The target is an acyl carrier protein from Actinomycetes.

Target sequence: MSDTAIDTSAEAIADWLTGRVAYYLDRPADELRPDVKLVEYGLDSVYGMSIITEIEDRYDLELESTLAWDHPTIGAITAYLHGLVGQR

Starting nanobody, numbered sequentially along the chain: QVQLVESGGGLVQPGGSLRLSCVASGFTISDSIMNWFRQAPGKEREFVAGVIVALNYTYYADSVKGRFTVSRDDAKNTVYLQMNSLKPEDTGVYYCKRDYLRDGPDLWGQGTQVTVSS

This is the structural model for those sequences.
């Protein structure tokens, strides 16, 4: 029997990521939409790097520092991560 | 050549239902975030509902949650908005919008009028 793993479904990734973004923005998570660019919420590059580090630790991934530039929304990051974890 | 065309709007009494369609041409919706917005006269365009198509992950504005449902038919390259329990406050022009999963230009449809009135 395998170890219990982190849920890697699209819904689980989206929900987790939304919560982390909300934490760094000091906003309620239910105010965030997956289609809005993170810079429009005021997320700065320092917190963007912190989020990248958290993603790497949680999903055991190696990510480029340009993640938020290439995937500027929660929806885009979720889709990208879901694809990466599915490849493993 | 790329375009979105909305349809299905109309006049309906409070409590009624409508189903809006958004047909995409010139691209496949599977790589997109597809959103519905609406605009009442004299007001700014506001978000209604959306879907990350590749993931079938849907999300809704609080004002429509539980009453509206987004769905899609990939074979017809179409996104739907099922609107139930309509209220006069839902009146407006409803727009379909494409956002890419990666950065790209916005694409809007021309809109379809929904009027909820006695």
């Amino acid at each position: 029997m395998s170890d219990t793993a982190i849920d890697t479904s699209a819904e689980a990734i989206a929900d987790w990521l939304t919560g982390r973004v909300a934490y760094y923005l000091d906003r309620p998570a239910d105010e965030l939409r997956p289609d809005v660019k993170l810079v429009e919420y005021g997320l700065d590059s320092v917190y963007g790097m912190s989020i990248i580090t958290e993603i790497e630790d949680r999903y055991d991934l190696e990510l480029e520092s340009t993640l938020a530039w290439d995937h500027p929304t929660i929806g885009a990051i979720t889709a990208y991560l879901h694809g990466l974890v599915g490849q493993r | 050549q790329v375009q979105l065309v909305e349809s299905g709007g109309g006049l309906v009494q409070p409590g009624g239902s409508l189903r809006l369609s958004c047909v995409a041409s010139g691209f496949t919706i599977s790589d997109s975030i597809m959103n519905w917005f609406r605009q009442a006269p004299g007001k700014e365009r506001e978000f209604v509902a959306g879907v990350i198509v590749a993931l079938n992950y849907t999300y809704y504005a609080d004002s429509v949650k539980g009453r509206f449902t987004v769905s899609r038919d990939d074979a017809k390259n179409t996104v739907y908005l099922q609107m139930n329990s309509l209220k006069p406050e839902d009146t407006g022009v409803y727009y379909c919008k494409r956002d890419y999963l990666r950065d790209g230009p916005d694409l809007w449809g021309q809109g379809t009028q929904v009027t909820v009135s006695s």

All structures and binding effects here are computed predictions, not experimental results.

## Mutant 1: I52->E

The binder is changed by I52->E in CDR2, where the isoleucine packs against target G75. What follows is a predicted loss of binding. No reliable pose emerges, possibly because a carboxylate is poorly suited to covering a glycine in a helix.

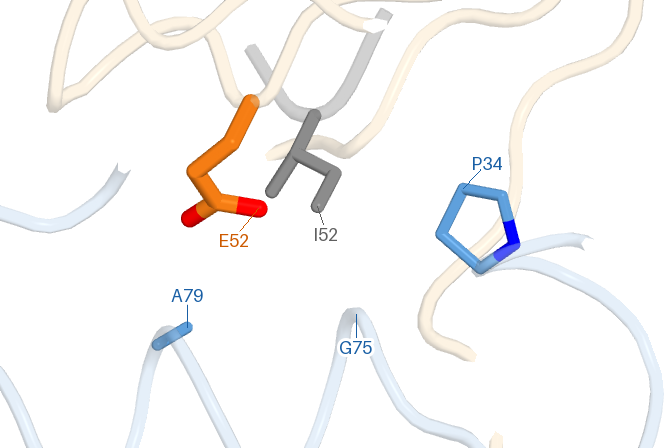
I52->E near target P34, G75 and A79, with the old side chain gray, the new one orange and target residues blue. These views use one predicted model apiece and draw its polar contacts as dashes; a bond that most other predictions lack is treated as absent in the text.

## Mutant 2: R102->T

Binder R102, in CDR3, grazes target D70 and H71. Through R102->T, predicted affinity rises. Threonine keeps both light contacts and also brushes target P72. The arginine has no salt bridge to lose, so a shorter, less flexible side chain may simply fit more easily. This mutant becomes the baseline.

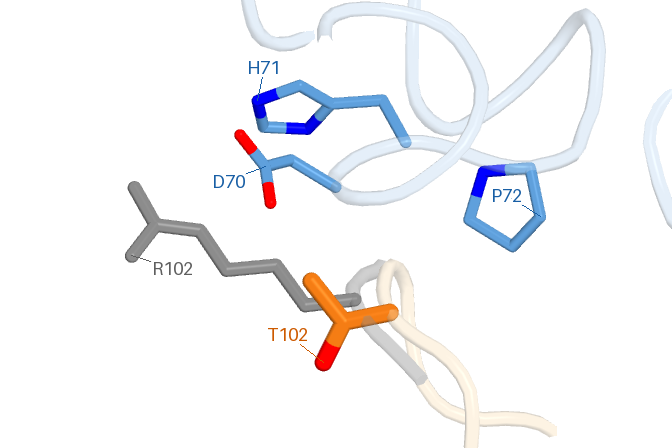
R102->T beside target D70, H71 and P72.

## Mutant 3: D99->V

Binder D99, in CDR3, sits close to another acid, target D35. With D99->V, predicted binding comes out much stronger than the baseline's. Valine lightly touches that aspartate, while binder I33 gains packing on target G75 and binder L101 loses it on target A79. Relief of charge repulsion is the likely benefit. The edit is carried forward.

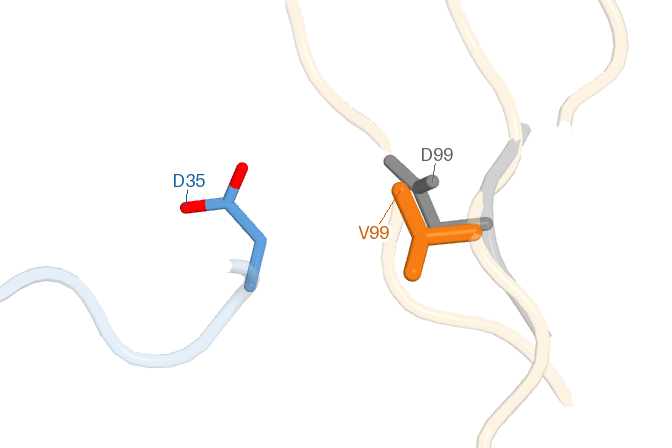
D99->V beside target D35.

## Mutant 4: P105->S

Binder P105, in CDR3, has no consistent contact with the target. Introducing P105->S increases predicted affinity. Serine makes no lasting contact either, so the effect may be indirect, through freeing the loop's backbone from the proline ring. The edit joins the baseline.

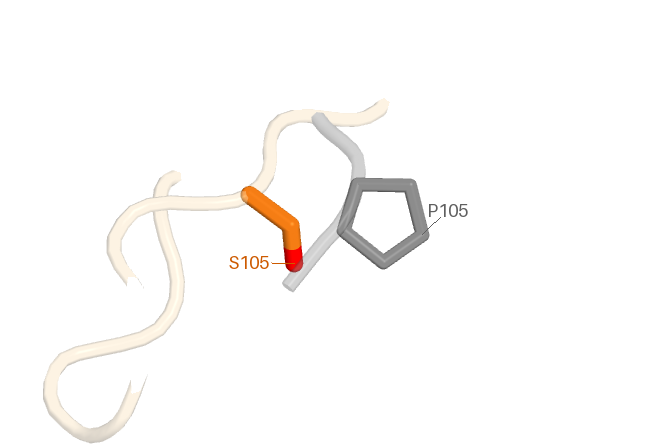
P105->S, with no target residue near enough to draw.

## Mutant 5: Y59->F

The binder is changed by Y59->F in CDR2, where tyrosine packs on target R33 and P34 and hydrogen-bonds to target D35. The prediction is essentially no net effect. Phenylalanine lies against target P34 and D35 without the hydrogen bond, suggesting that the hydroxyl is dispensable. The baseline keeps tyrosine.

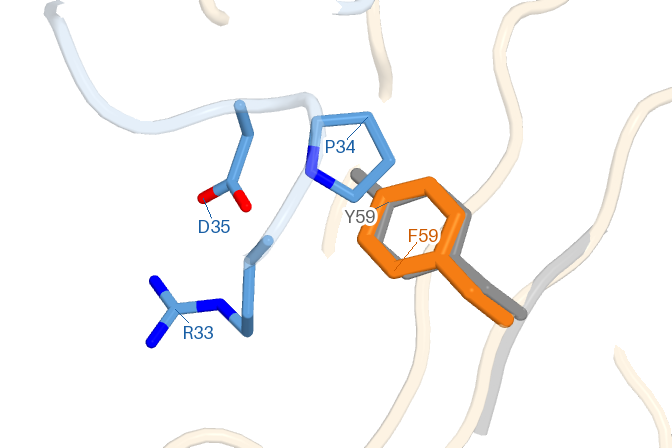
Y59->F beside target R33, P34 and D35.

## Mutant 6: G104->Y

Binder G104, in CDR3, only skims target K37 and P72. Through G104->Y, predicted affinity falls sharply. Tyrosine does pack on target K37, but the loop may need glycine's small size or backbone freedom more than that contact.

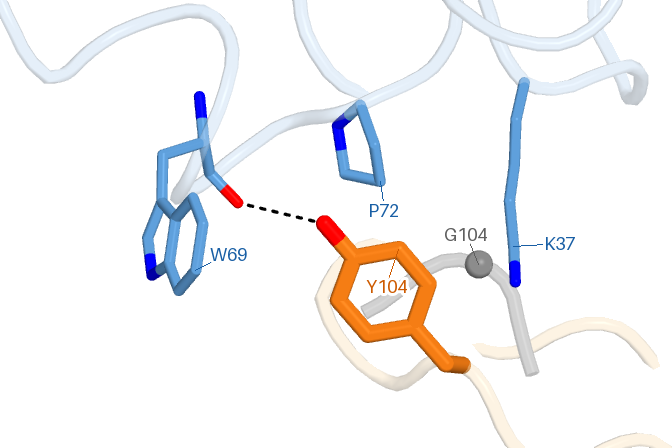
G104->Y near target K37, W69 and P72.

## Mutant 7: Y59->N

Binder Y59 rests on target R33 and P34, hydrogen-bonded to target D35. With Y59->N, modelled binding is far weaker than the baseline's. Asparagine packs only on target P34, and binder I33 loses its hold on target G75. Since phenylalanine is tolerated, the broad aromatic ring is probably what matters.

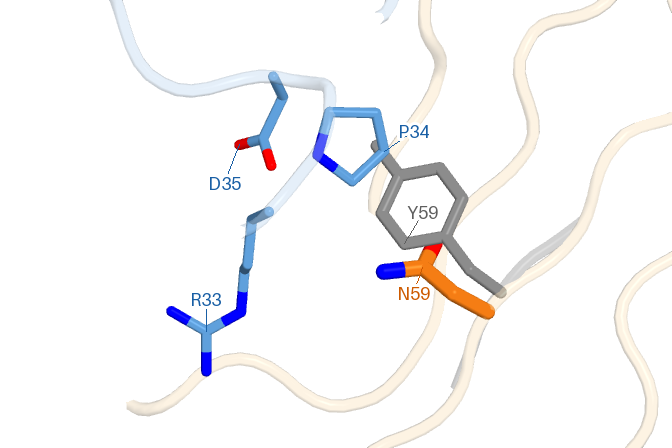
Y59->N beside target R33, P34 and D35.

## Mutant 8: S105->Y

Binder S105 makes no persistent contact with the target. Introducing S105->Y greatly decreases predicted affinity. Tyrosine makes none either, so contacts do not explain the result. Like proline, a bulky ring may restrict the shapes CDR3 can take.

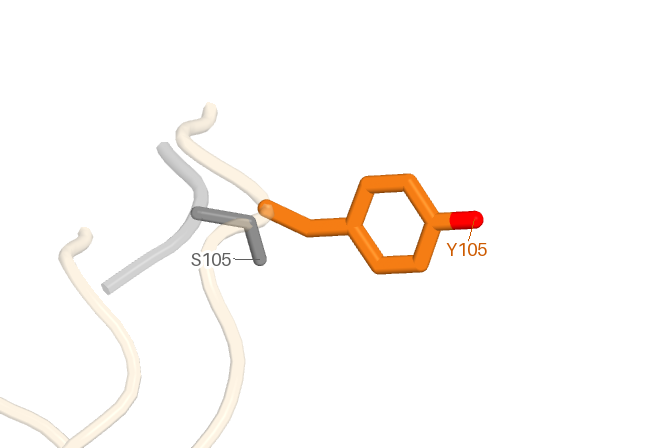
S105->Y, with no target residue close enough to show.

## Mutant 9: L55->Y/L101->F

The binder is changed by L55->Y/L101->F. In CDR2, L55 packs on target A10, T78, A79 and H82; in CDR3, L101 packs on target A76. What follows is a severe predicted loss of binding. The complex has no dependable pose. Two rings may crowd these helical surfaces, though neither edit can be blamed alone.

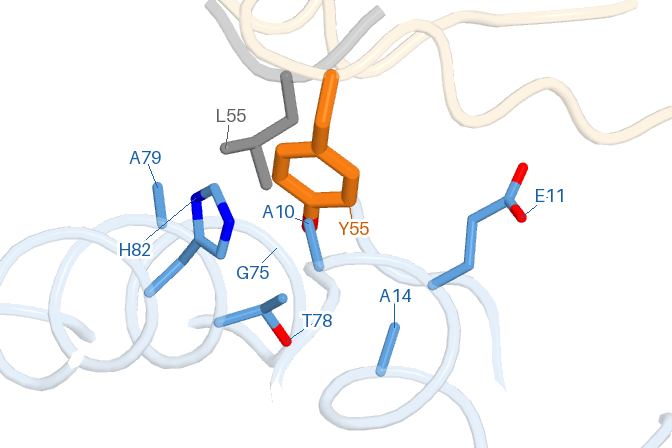
L55->Y near target A10, T78, A79 and H82.

## Mutant 10: L55->Y/T58->L

Binder L55 lies against target A10, T78, A79 and H82, while binder T58, also in CDR2, has no regular contact. Through L55->Y/T58->L, predicted affinity drops steeply.

Tyrosine packs on target A10 and A79 and hydrogen-bonds to the latter's backbone, but loses the packing on T78 and H82. The new leucine stays off the interface. Binder I33 loses target G75, and binder D62 approaches the like-charged target D30. Both mutants with tyrosine at 55 fare badly, hinting that it is too large, though neither isolates it.

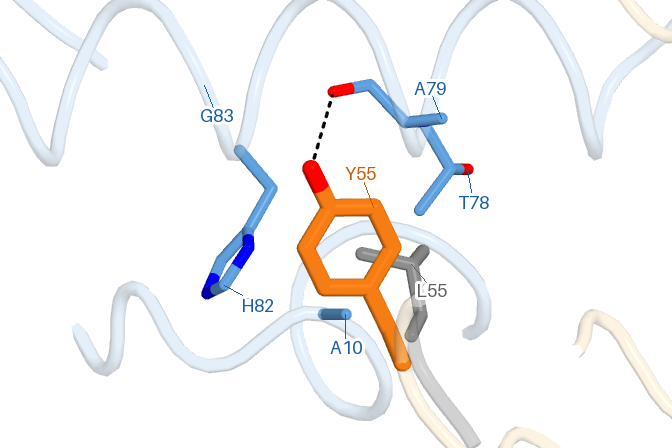
L55->Y beside target A10, T78, A79 and H82.

## Mutant 11: I52->F

In the current baseline, binder I52 packs on target P34 and G75. With I52->F, predicted binding comes out far weaker. As with glutamate, the model finds no convincing pose. The space probably suits a compact hydrophobic side chain, with little room for a ring.

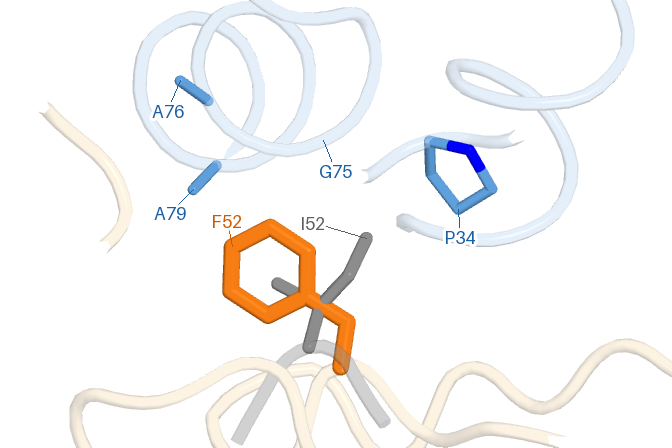
I52->F near target P34, G75, A76 and A79.

## Mutant 12: T102->D

Binder T102 brushes target W69, D70 and P72. Introducing T102->D leaves predicted affinity about unchanged. Aspartate grazes target D70 and P72, and binder K97 gains a salt bridge to target D35 while nearing the positive target R33. Position 102 seems peripheral enough to accept either short polar residue. Threonine stays.

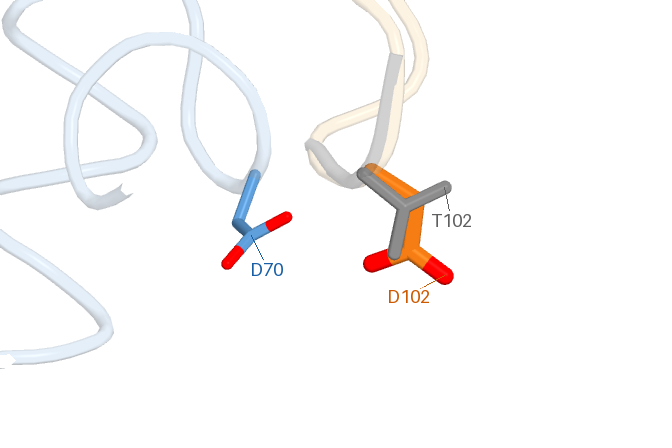
T102->D beside target D70.

## Mutant 13: D103->G

The binder is changed by D103->G in CDR3. The aspartate forms a salt bridge with target K37 in the starting design, but now only lightly touches K37 and P72. The predicted result is a large impairment. Glycine has no stable contact; lost attraction to the lysine or a floppier loop could be responsible.

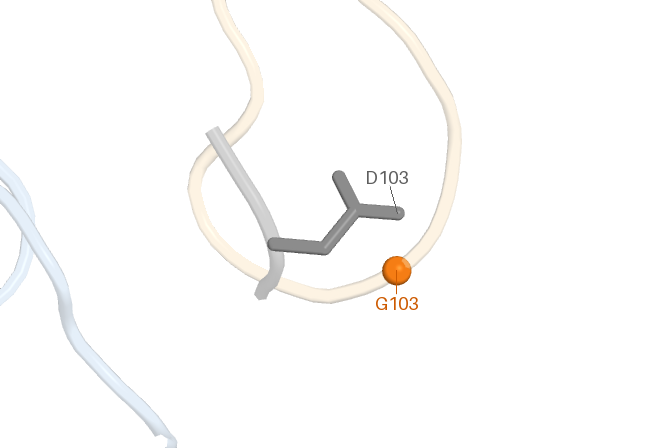
D103->G, with the old binder laid onto the new pose and no target residue near enough to draw.

## Mutant 14: L101->A

Binder L101 packs against target A76. Through L101->A, predicted affinity falls a long way. Alanine still reaches A76, but binder I33 loses target D35 and binder I52 loses target P34. Leucine's bulk may help seat the neighbouring loops.

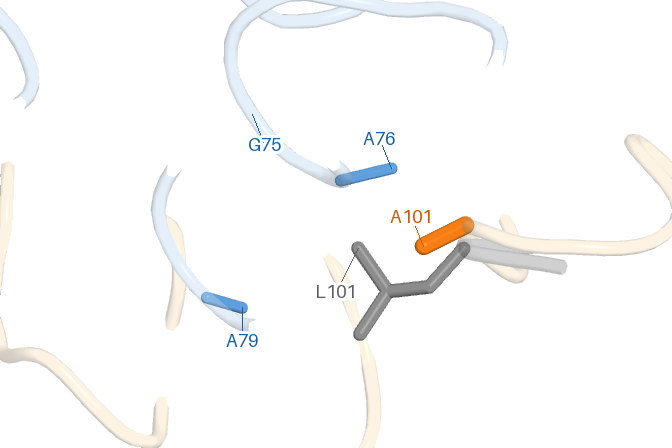
L101->A near target G75, A76 and A79.

## Mutant 15: I52->V/L101->N

Binder I52 covers target P34 and G75, and binder L101 covers target A76. With I52->V/L101->N, computed binding is much weaker than the baseline's. Valine retains only target G75, and asparagine merely skims target D70, P72 and A76. Binder Y57 and Y59 gain packing on target P34 and D35, respectively. Reduced hydrophobic coverage is a plausible cause, but the edits' shares cannot be separated.

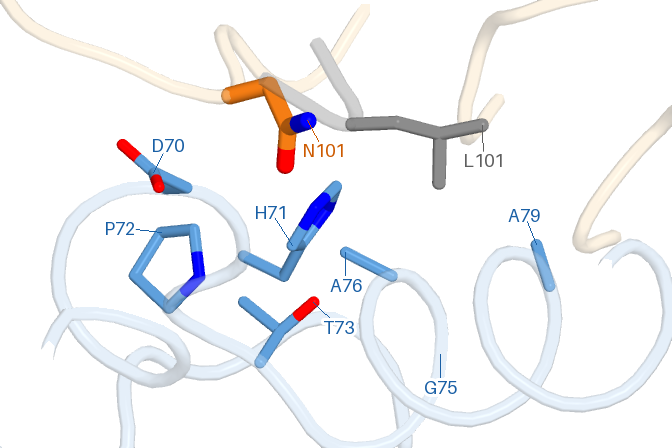
L101->N near target D70, P72 and A76.

## Mutant 16: N35->S/L55->V

Binder N35, in CDR1, packs on and hydrogen-bonds to target D35; binder L55 packs on target A10, T78, A79 and H82. Introducing N35->S/L55->V increases predicted affinity.

Serine just touches target D35, and valine keeps all of leucine's partners except T78, which binder I52 picks up. Binder framework residue F37 now packs on target R33, which binder K97 also approaches despite their like charges. Smaller side chains may let the surfaces settle together, but neither edit can be credited alone. Both enter the baseline.

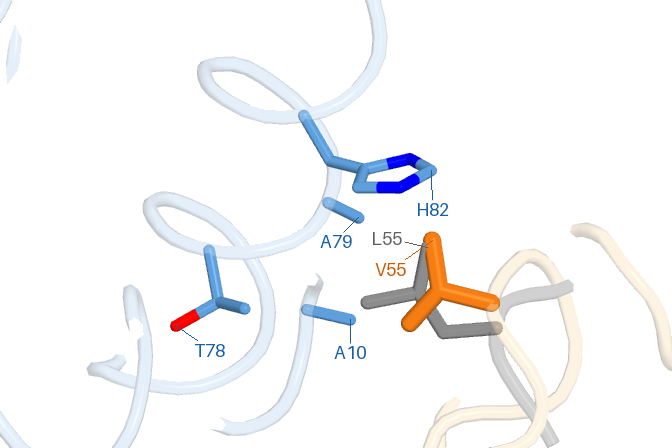
L55->V beside target A10, T78, A79 and H82.

## Mutant 17: S35->D

The binder is changed by S35->D, where serine makes slight contact with target D35. What follows is a major predicted loss of binding. The new aspartate presses against the target's, and repulsion is the likely cause. Binder Y59 trades its hydrogen bond to target D35 for packing, while binder F37 and I52 lose target R33 and T78, respectively.

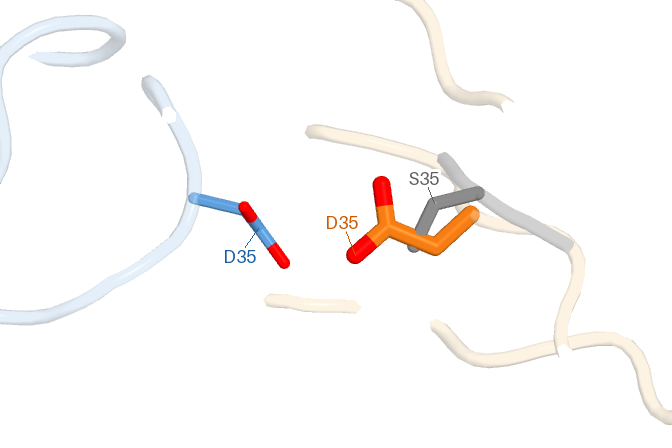
Binder S35->D beside target D35.

## Mutant 18: S35->F

Binder S35 sits in light contact with target D35. Through S35->F, predicted affinity plunges. No trustworthy pose results, probably because a ring cannot fit where serine and asparagine do.

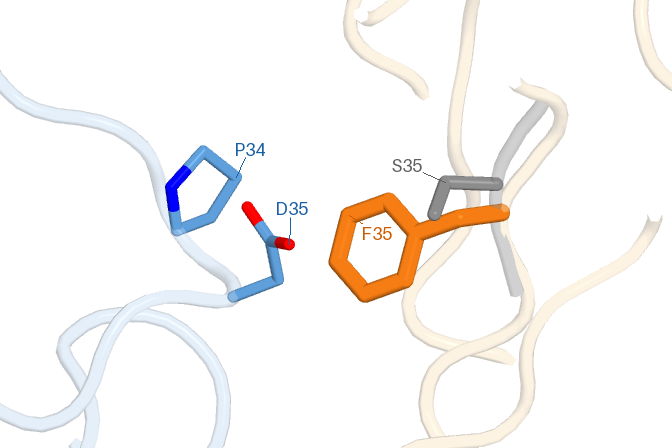
Binder S35->F near target P34 and D35.

## Final design

Mutant 16 is the best overall, carrying N35->S/L55->V/D99->V/R102->T/P105->S. It is predicted to bind much more strongly than the starting design, with a confidently modelled interface.

Final sequence: QVQLVESGGGLVQPGGSLRLSCVASGFTISDSIMSWFRQAPGKEREFVAGVIVAVNYTYYADSVKGRFTVSRDDAKNTVYLQMNSLKPEDTGVYYCKRVYLTDGSDLWGQGTQVTVSS

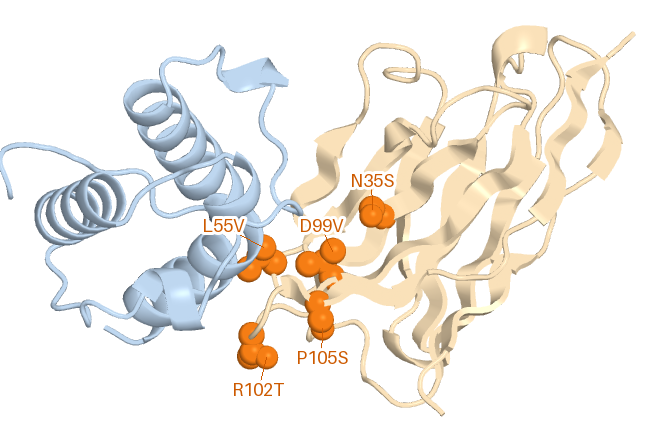
The final complex, with the target pale blue, the binder pale orange and side chains that differ from the start as orange spheres.

## What this target wants

Around the target's R33–D35 loop, the predictions favor an aromatic ring at binder position 59, a small neutral residue at 35 and valine rather than aspartate at 99. Binder I33 packs on target D35 and G75, K97 forms a salt bridge to D35, and framework F37 and F47 lie against target R33.

On the target's helices, they favor aliphatic side chains of the right size: binder I52 on target G75 and T78, valine or leucine at 55 on A10, A79 and H82, and L101 on A76. Binder Y57, never varied, covers target A10, E11 and A14 and hydrogen-bonds to D15. In CDR3, the models prefer a short polar residue at 102, followed by D103, G104 and S105, despite their sparse contacts.

The predictions argue against acids next to target D35 or at binder position 52, against shrinking binder Y59, L101 or D103, and against rings at binder positions 35, 52, 104, 105 and probably 55.